Interviewer: The target is the putative bacterial regulatory protein GX123_10760, possibly just one domain of it: MRMINIGFGNMVSEGRIIAVINPDSAPIRRMVQDARESKTLVDATAGRRMRAVIITDSGSIILSALQPETVAARVREGDKT

The starting design is an antibody Fv, numbered sequentially along each chain: VH: QVQLVQSGAEVKKPGSSVKVSCKASGYTFSNDYVHWVRQAPGQGLEWIGYILVLTGTTEYNQKFKDKATITADESTNTAYMELSSLRSEDTAVYYCARLDDEDDYWGQGTLVTVSS VL: DIQMTQSPSTLSASVGDRVTITCSASSSINELHWYQQKPGKAPKLLIYTISNLQSGVPARFSGSGSGTEFTLTISSLQPDDFATYYCHQRGSFPYTFGQGTKVEVK

A model of the two together, with the target as the first chain:
């Protein structure tokens, strides 16, 4: 099982990531609020600005302070092995 | 341009409460944290806590957990901190701040004076 | 709680001096910032994440360190640099500041 660092020592399984999304639009921010209310939100930002919304195959949403491009690059690095 | 504008100075009696506001402009308020920091007269800086505006998620310095309540109103781009059961030791300048690496901006500070 | 201890608490210096301020953490940290504060003003960020110079801050300021020991250096003190300096960590809750170092005219 390959794990991806999403900041502050937090890790997520590469195989469980469905999407990595920029939270700049109102629909995406609403999805985050809905996940908070339904208790399916994991906040891994550790006091830093939210930069990426990670959607998992379980329906849980993980907030990260890493740029979406940085998370995507770490997934690609894993693919090279 | 990023600005954090705080409400004006307050003079309060012991046992009362005060609510300090912090109005943000020039950035996406919902995606960021608002921190609160205090400085008693002639003293250093103390971190009180923060809120992630979008979700209302808070974290507090345990020292202030029963003293401070941090909230935010996304629709008005305003964060709030309420201080309860005021004592003379709560006399300080209170700052709101955005603290994220190079994105570092502070409000002008709000003096809260607690005296009988 | 991670205690941040600055040394010295007060420093008398002249324009042109090299000034070094140290910050010791009670346990290892990976995120440390340096602030400057003048009377009646909010703190101003100088150095973020140990060694990164904030935009608009003069190059005479630099930061270094790792683990539990960190330094802020002013290579040639200028009149505008007489102020109080704070280190600040955001790697572990609660976030904490050093007690401050006042740099005053000799």
């Amino acid at each position: 099982m390959r794990m991806i660092n999403i900041g502050f020592g937090n890790m997520v399984s590469e195989g469980r990531i469905i999407a990595v999304i920029n939270p700049d639009s109102a629909p995406i921010r609403r999805m985050v609020q809905d996940a908070r209310e339904s208790k399916t939100l994991v906040d891994a930002t550790a006091g830093r600005r939210m930069r990426a919304v990670i959607i998992t195959d379980s329906g849980s949403i993980i907030l990260s302070a890493l740029q979406p491009e940085t998370v995507a690059a770490r997934v690609r690095e894993g693919d090279k092995t | 341009q990023v600005q954090l504008v705080q409400s004006g100075a307050e003079v309060k009696k012991p046992g009362s409460s005060v609510k300090v506001s912090c109005k943000a402009s020039g950035y996406t308020f919902s995606n960021d944290y608002v921190h609160w920091v205090r400085q008693a007269p002639g003293q250093g800086l103390e971190w009180i806590g923060y809120i992630l505006v979008l979700t209302g998620t808070t974290e507090y310095n345990q020292k202030f957990k029963d003293k401070a309540t941090i909230t935010a109103d996304e629709s008005t781009n305003t964060a709030y901190m309420e201080l309860s059961s005021l004592r003379s030791e709560d006399t300080a300048v209170y700052y709101c701040a955005r603290l994220d690496d190079e994105d570092d901006y502070w409000g002008q500070g709000t003096l809260v004076t607690v005296s009988s | 709680d991670i205690q941040m201890t600055q040394s010295p608490s007060t420093l008398s210096a002249s324009v042109g001096d090299r000034v070094t301020i140290t910050c010791s953490a009670s346990s290892s940290i990976n995120e440390l910032h340096w602030y400057q504060q003048k009377p009646g003003k909010a703190p101003k960020l100088l150095i973020y994440t140990i060694s990164n110079l904030q935009s608009g801050v003069p190059a005479r300021f630099s930061g270094s360190g790792s683990g539990t020991e960190f330094t802020l250096t002013i290579s040639s003190l200028q009149p505008d640099d007489f102020a109080t300096y704070y280190c600040h960590q955001r790697g572990s809750f609660p976030y904490t500041f050093g007690q401050g170092t006042k740099v005053e005219v000799k």

How does it sit?

Designer: It grips the target's loop from Ala46 to Met50. Heavy-chain Asp100, Asp101 and Asp103 and light-chain Glu31 form salt bridges among target Arg48, Arg49 and Arg51, while heavy-chain Leu54 and Thr55 lie against a neighbouring helix. All structures, and all verdicts on whether binding rises, falls or holds, are computed rather than measured.

Interviewer: The first trial is heavy-chain L54F, in CDR-H2. The leucine nestles among target Arg29, Val32, Gln33 and Met50. Does the edit do anything to binding?

Designer: Yes, it weakens predicted binding. No reliable pose emerges, so I can only suggest that the ring is too bulky there.

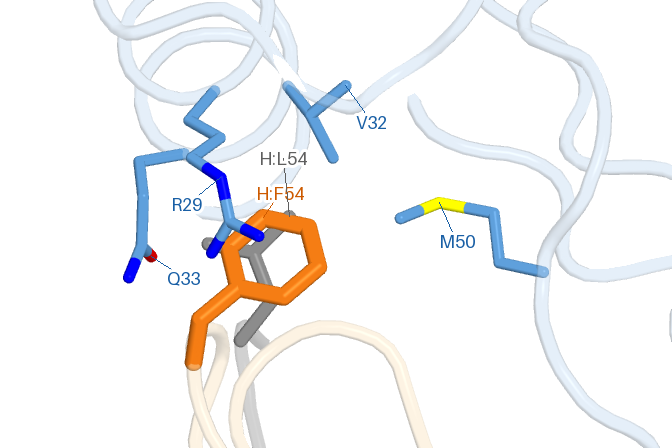
Heavy-chain L54F beside target Arg29, Val32, Gln33 and Met50, with the old side chain gray, the new one orange and target residues blue. Each close-up shows one of several predicted models, with close polar atoms joined by dashes; the text goes by what most predictions agree on, which may be fewer bonds.

Interviewer: Heavy-chain Tyr33, in CDR-H1, hydrogen-bonds to target Asp43 and Thr45 and covers Gly47 and Arg48. What consequence does Y33S have?

Designer: Predicted binding becomes much stronger, and this becomes the working design. Serine touches Gly47 and hydrogen-bonds to Arg48's backbone. Heavy-chain His35 now reaches Gly47, light-chain Arg90 reaches Arg48, and light-chain Phe93 reaches Ala46, though heavy-chain Asp101 loses its salt bridge. Removing the ring probably lets the target loop settle deeper.

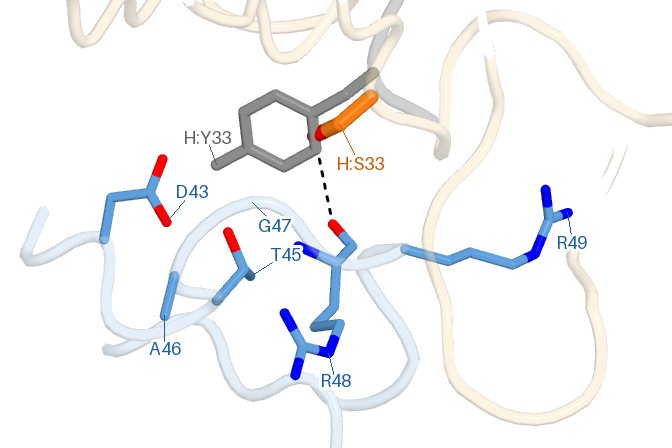
Heavy-chain Y33S with target Asp43 and the stretch from Thr45 to Arg49.

Interviewer: Take heavy-chain S33D and D100I with light-chain F93L. Ser33 and Phe93 hold that loop, and Asp100 bonds to target Arg49's backbone and pairs with Arg51. Do these help or hurt?

Designer: They hurt badly in the prediction, leaving no trustworthy pose. Burying a charge at 33 or losing the acid at 100 could each be costly.

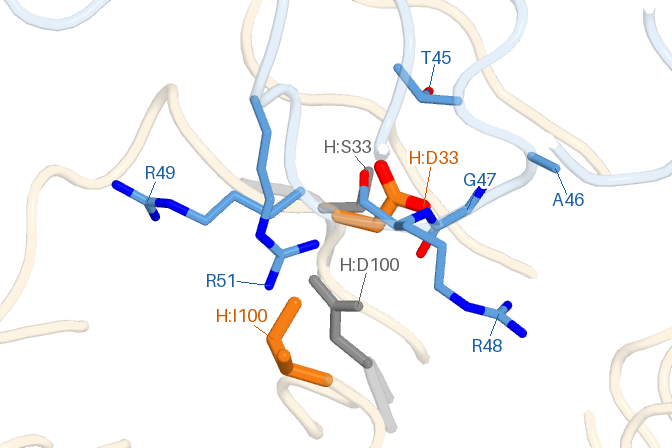
Heavy-chain D100I and S33D laid onto the earlier pose, near target Gly47, Arg48, Arg49 and Arg51.

Interviewer: Now heavy-chain S33W and Y50V with light-chain F93E. Both old heavy-chain residues touch target Gly47, and Phe93 touches Ala46. Can this variant out-bind the working design?

Designer: No, it is predicted to fall far short, without a dependable pose. Tryptophan may refill the space serine opens, though the other edits could contribute.

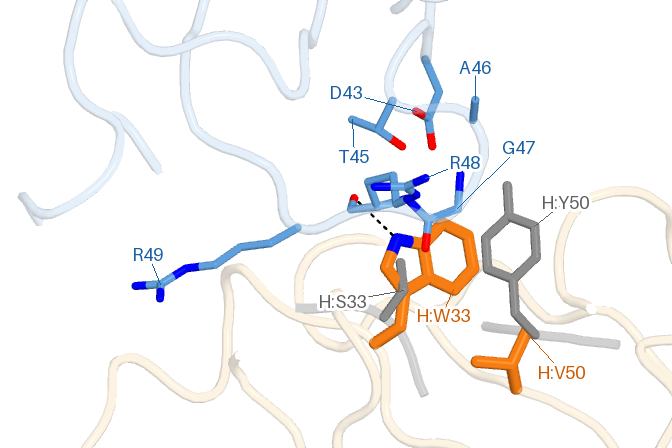
Heavy-chain S33W and Y50V near target Asp43, Ala46, Gly47 and Arg48.

Interviewer: Heavy-chain L54S shrinks the leucine lying against the target helix and Met50. Is affinity gained or lost?

Designer: Predicted affinity is lost. Serine only grazes Gln33 and Met50, and heavy-chain Thr55 stops resting against Arg36. New polar contacts to Asp24 and Arg49 don't compensate. With phenylalanine also worse, the site seems to prefer a medium-sized hydrophobic group.

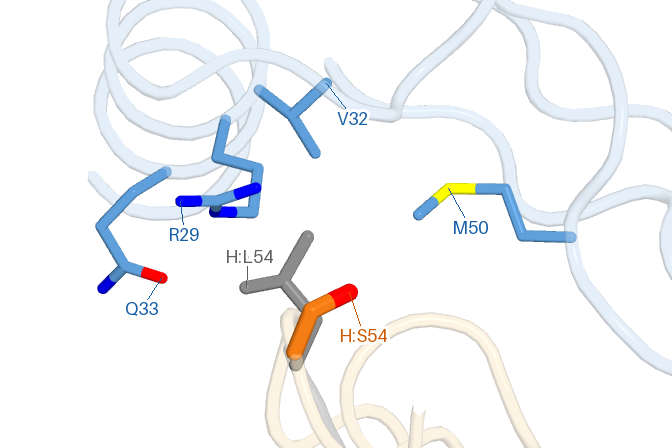
Heavy-chain L54S with target Arg29, Val32, Gln33 and Met50.

Interviewer: Consider heavy-chain N31D and Y50T with light-chain F93V. Asn31 bonds to the backbones of target Pro23 and Met50, Tyr50 touches Gly47, and Phe93 touches Ala46. Does association become less stable?

Designer: No, modelled stability is about the same, and the working design stays. Asp31 instead forms a salt bridge with Arg29, Thr50 bonds to Gly47's backbone, and Val93 hardly reaches Ala46. Gains and losses may cancel.

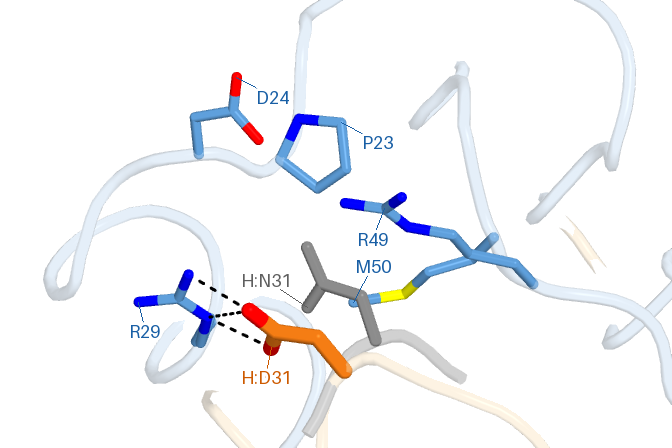
Heavy-chain N31D near target Pro23, Asp24, Arg29, Arg49 and Met50.

Interviewer: Next come heavy-chain D32I and T55S with light-chain Y95T. Asp32 brushes target Arg49, Thr55 leans on Arg36, and Tyr95 hydrogen-bonds to Ala46 and Arg48. Does binding change at all?

Designer: Yes, it is predicted to weaken greatly. Ile32 still only brushes Arg49 and Ser55 gains a bond to Asp43, but Thr95 makes no lasting contact, and heavy-chain Asp100 loses its bridge to Arg51. The ring at 95 may help support the target loop.

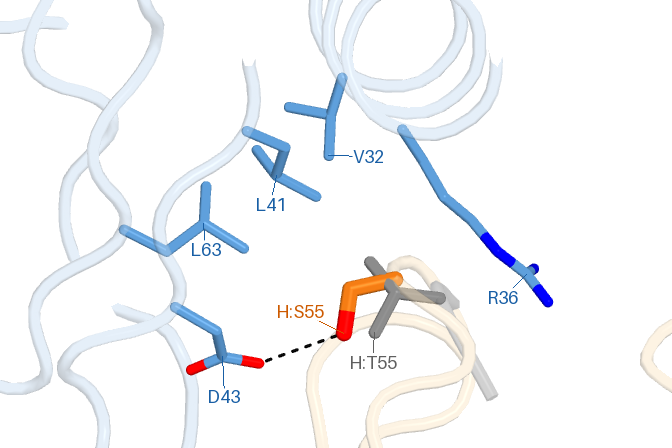
Heavy-chain T55S near target Arg36, Leu41 and Asp43.

Interviewer: Heavy-chain Thr57 hydrogen-bonds to target Asp43, light-chain Glu31 pairs with Arg48, and light-chain Tyr95 bonds as before. What follows from T57Q, E31Q and Y95F together?

Designer: Predicted binding becomes stronger, so all are carried forward. Gln57 rests against Asp43, Gln31 hydrogen-bonds to Arg48, and Phe95 lightly touches Ala46 and Arg48. Heavy-chain Ser33 loses its bond to Arg48. These contacts don't explain the gain, but the tyrosine hydroxyl appears dispensable.

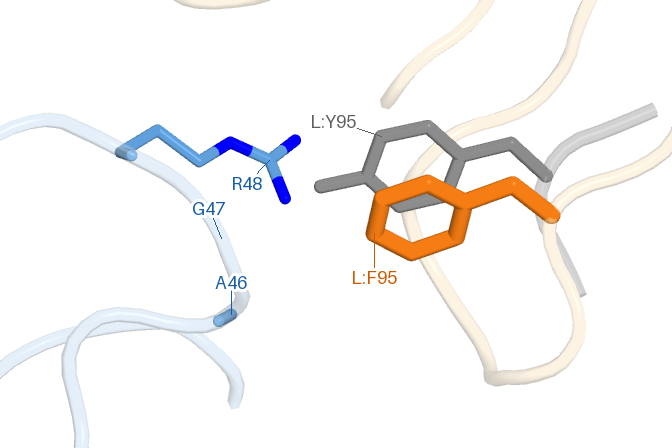
Light-chain Y95F with target Ala46, Gly47 and Arg48.

Interviewer: Light-chain Gln54, in CDR-L2, has no persistent contact with the target. Does Q54L help or hurt?

Designer: Neither, by the prediction, and it isn't kept. Leucine makes no lasting contact either, presumably being too far away.

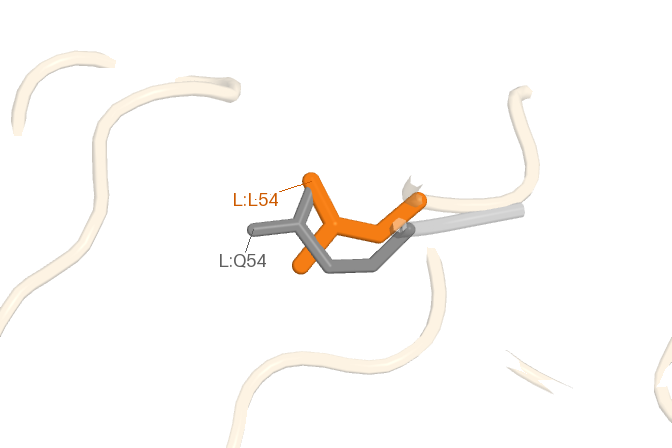
Light-chain Q54L, with no target residue close enough to be drawn.

Interviewer: Take heavy-chain S33H, L54Y and D100Q. Ser33 touches target Gly47, Leu54 the helix and Met50, and Asp100 holds Arg48, Arg49 and Arg51. Can this beat the working design?

Designer: No, its predicted binding falls short. His33 bonds to Asp43, Thr45 and Arg48, and Tyr54 to the backbones of Pro23 and Arg29, but Gln100 lacks the Arg51 salt bridge. The lost charge and added bulk may outweigh the new hydrogen bonds.

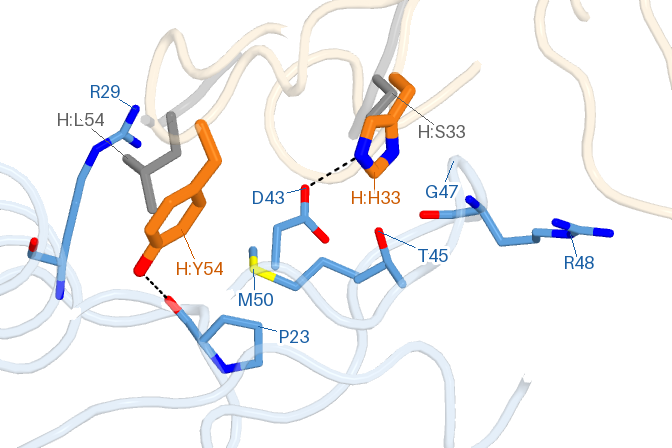
Heavy-chain L54Y and S33H near target Pro23, Arg29, Asp43, Thr45 and Gly47.

Interviewer: Now heavy-chain Y50H, L52F and E102P. Tyr50 covers target Ala46 and Gly47, Leu52 skims Asp43, Thr45 and Leu63, and Glu102 has no stable contact. Does the variant gain or lose affinity?

Designer: It gains predicted affinity and becomes the working design. Phe52 presses against Met50 and Leu63, taking over Met50 from heavy-chain Leu54. His50 only brushes Gly47, Pro102 stays clear, and light-chain Gln31 reaches target Phe8. Filling the hydrophobic patch is a plausible reason, although no edit is isolated.

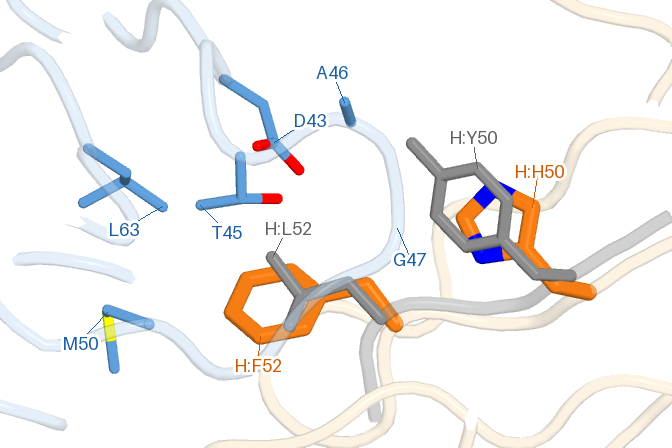
Heavy-chain L52F and Y50H near target Ala46, Gly47, Met50 and Leu63.

Interviewer: What about heavy-chain D32E, Q57D and D101Y? Asp32 bonds to target Arg49's backbone, Gln57 grazes Arg36, and Asp101 again pairs with Arg48. Is the association less stable?

Designer: Yes, much less stable in the model, despite salt bridges from Glu32 to Arg49 and Asp57 to Arg36. Tyr101 lies against Arg48, which now pairs with heavy-chain Asp100 and loses its hydrogen bond to light-chain Arg90. Disturbing Arg48's surroundings may be the cost.

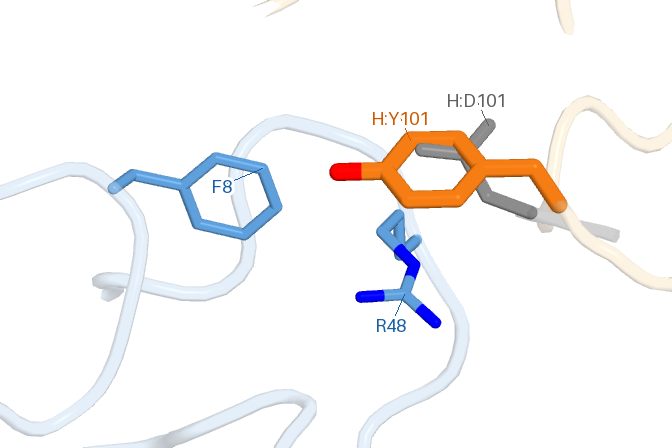
Heavy-chain D101Y with target Phe8 and Arg48.

Interviewer: Consider heavy-chain D101G with light-chain Q31W and F95W. All the old residues border target Arg48, and Gln31 also touches Phe8. Is there any effect on binding?

Designer: Yes, predicted binding weakens sharply, with no convincing pose. Arg48 would lose its polar partners at these positions, and the tryptophans could crowd it.

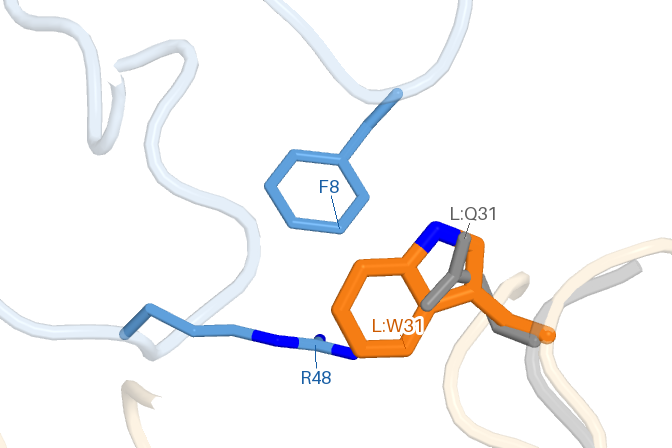
Light-chain Q31W laid onto the earlier pose, beside target Phe8 and Arg48.

Interviewer: Then heavy-chain T55N and D101N with light-chain F93L, replacing residues that meet target Arg36, Arg48 and Ala46 respectively. What is the consequence?

Designer: Binding is expected to become far weaker, and the pose is uncertain. Asparagine keeps roughly aspartate's shape without its charge, hinting that charge matters at 101, but either other edit could be responsible.

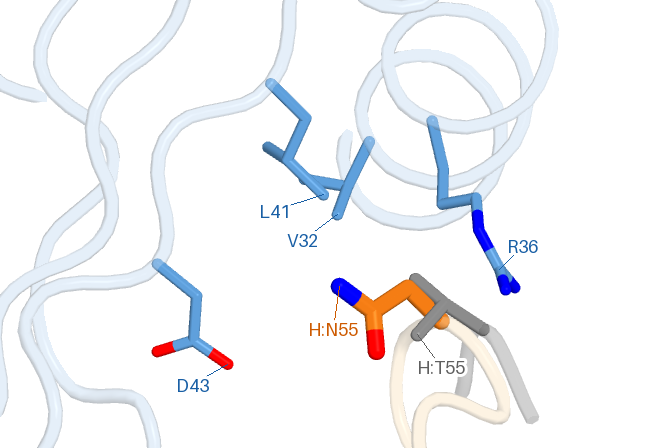
Heavy-chain T55N laid onto the earlier pose, near target Val32, Arg36, Leu41 and Asp43.

Interviewer: Take heavy-chain F52I and L99Y with light-chain R90L. Phe52 covers target Met50 and Leu63, Leu99 skims Gly47 and Arg48, and Arg90 contacts Arg48 despite their like charges. Help or hurt?

Designer: They hurt predicted binding. Leu90 keeps the contact without the repulsion, and Tyr99 touches only lightly. Ile52 moves to Asp43, and leaving the hydrophobic patch may outweigh any electrostatic relief.

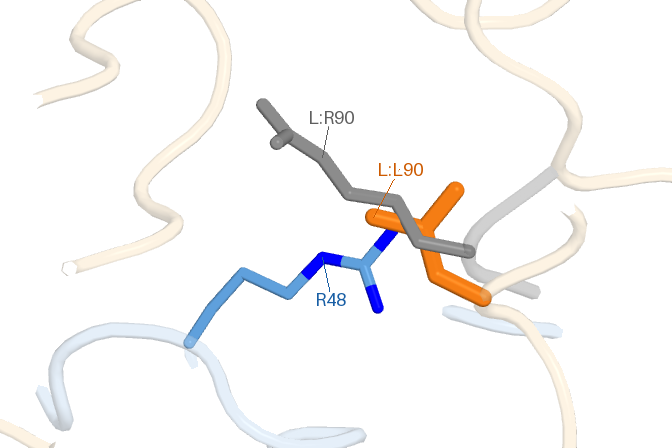
Light-chain R90L with target Arg48.

Interviewer: Now heavy-chain S30A, H35L and L54F. Ser30 brushes target Arg29, His35 hydrogen-bonds to Gly47's backbone, and Leu54 lies along the helix. Can this variant out-bind the working design?

Designer: No, the prediction puts it far behind. Ala30 changes little, Leu35 cannot make the Gly47 bond, and Phe54 touches Arg29 and Val32 but loses Gln33. Both grips probably suffer, and L54F is unfavorable alone too.

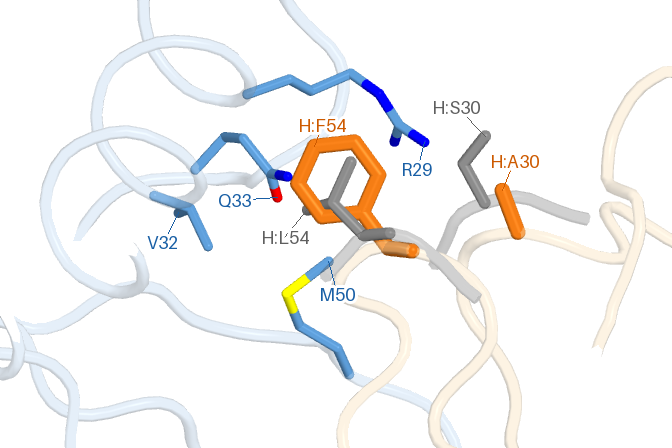
Heavy-chain L54F and S30A with target Arg29, Val32, Gln33 and Met50.

Interviewer: Which design is best overall?

Designer: The one carrying heavy-chain Y33S, Y50H, L52F, T57Q and E102P with light-chain E31Q and Y95F. It has a confident modelled interface and far better predicted binding than the start: VH: QVQLVQSGAEVKKPGSSVKVSCKASGYTFSNDSVHWVRQAPGQGLEWIGHIFVLTGQTEYNQKFKDKATITADESTNTAYMELSSLRSEDTAVYYCARLDDPDDYWGQGTLVTVSS VL: DIQMTQSPSTLSASVGDRVTITCSASSSINQLHWYQQKPGKAPKLLIYTISNLQSGVPARFSGSGSGTEFTLTISSLQPDDFATYYCHQRGSFPFTFGQGTKVEVK

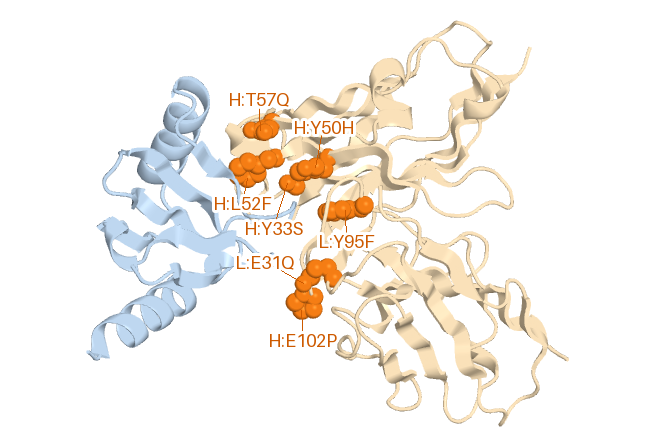
The final complex, with the target pale blue, the binder pale orange and side chains that differ from the start as orange spheres.

Interviewer: So what does this target want from a binder?

Designer: The predictions favor room for its loop around Gly47, with a small serine at heavy-chain 33 and a hydrogen-bonding histidine at 35. They favor leucine at heavy-chain 54 against the helix. Single edits support the choices at 33 and 54; the rest is inferred from contacts and combined edits.

That weaker evidence favors phenylalanine at heavy-chain 52 over target Met50 and Leu63, threonine at 55 beside Arg36, and aspartates at 100 and 101 facing Arg51 and Arg48, although the Y33S gain comes without the Asp101 bridge. On the light chain, it favors polar glutamine at 31 and a modest aromatic ring at 95.

Avoid crowding the loop, enlarging or shrinking heavy-chain Leu54, and giving up close fit for extra salt bridges or hydrogen bonds, which repeatedly fail to improve predicted binding.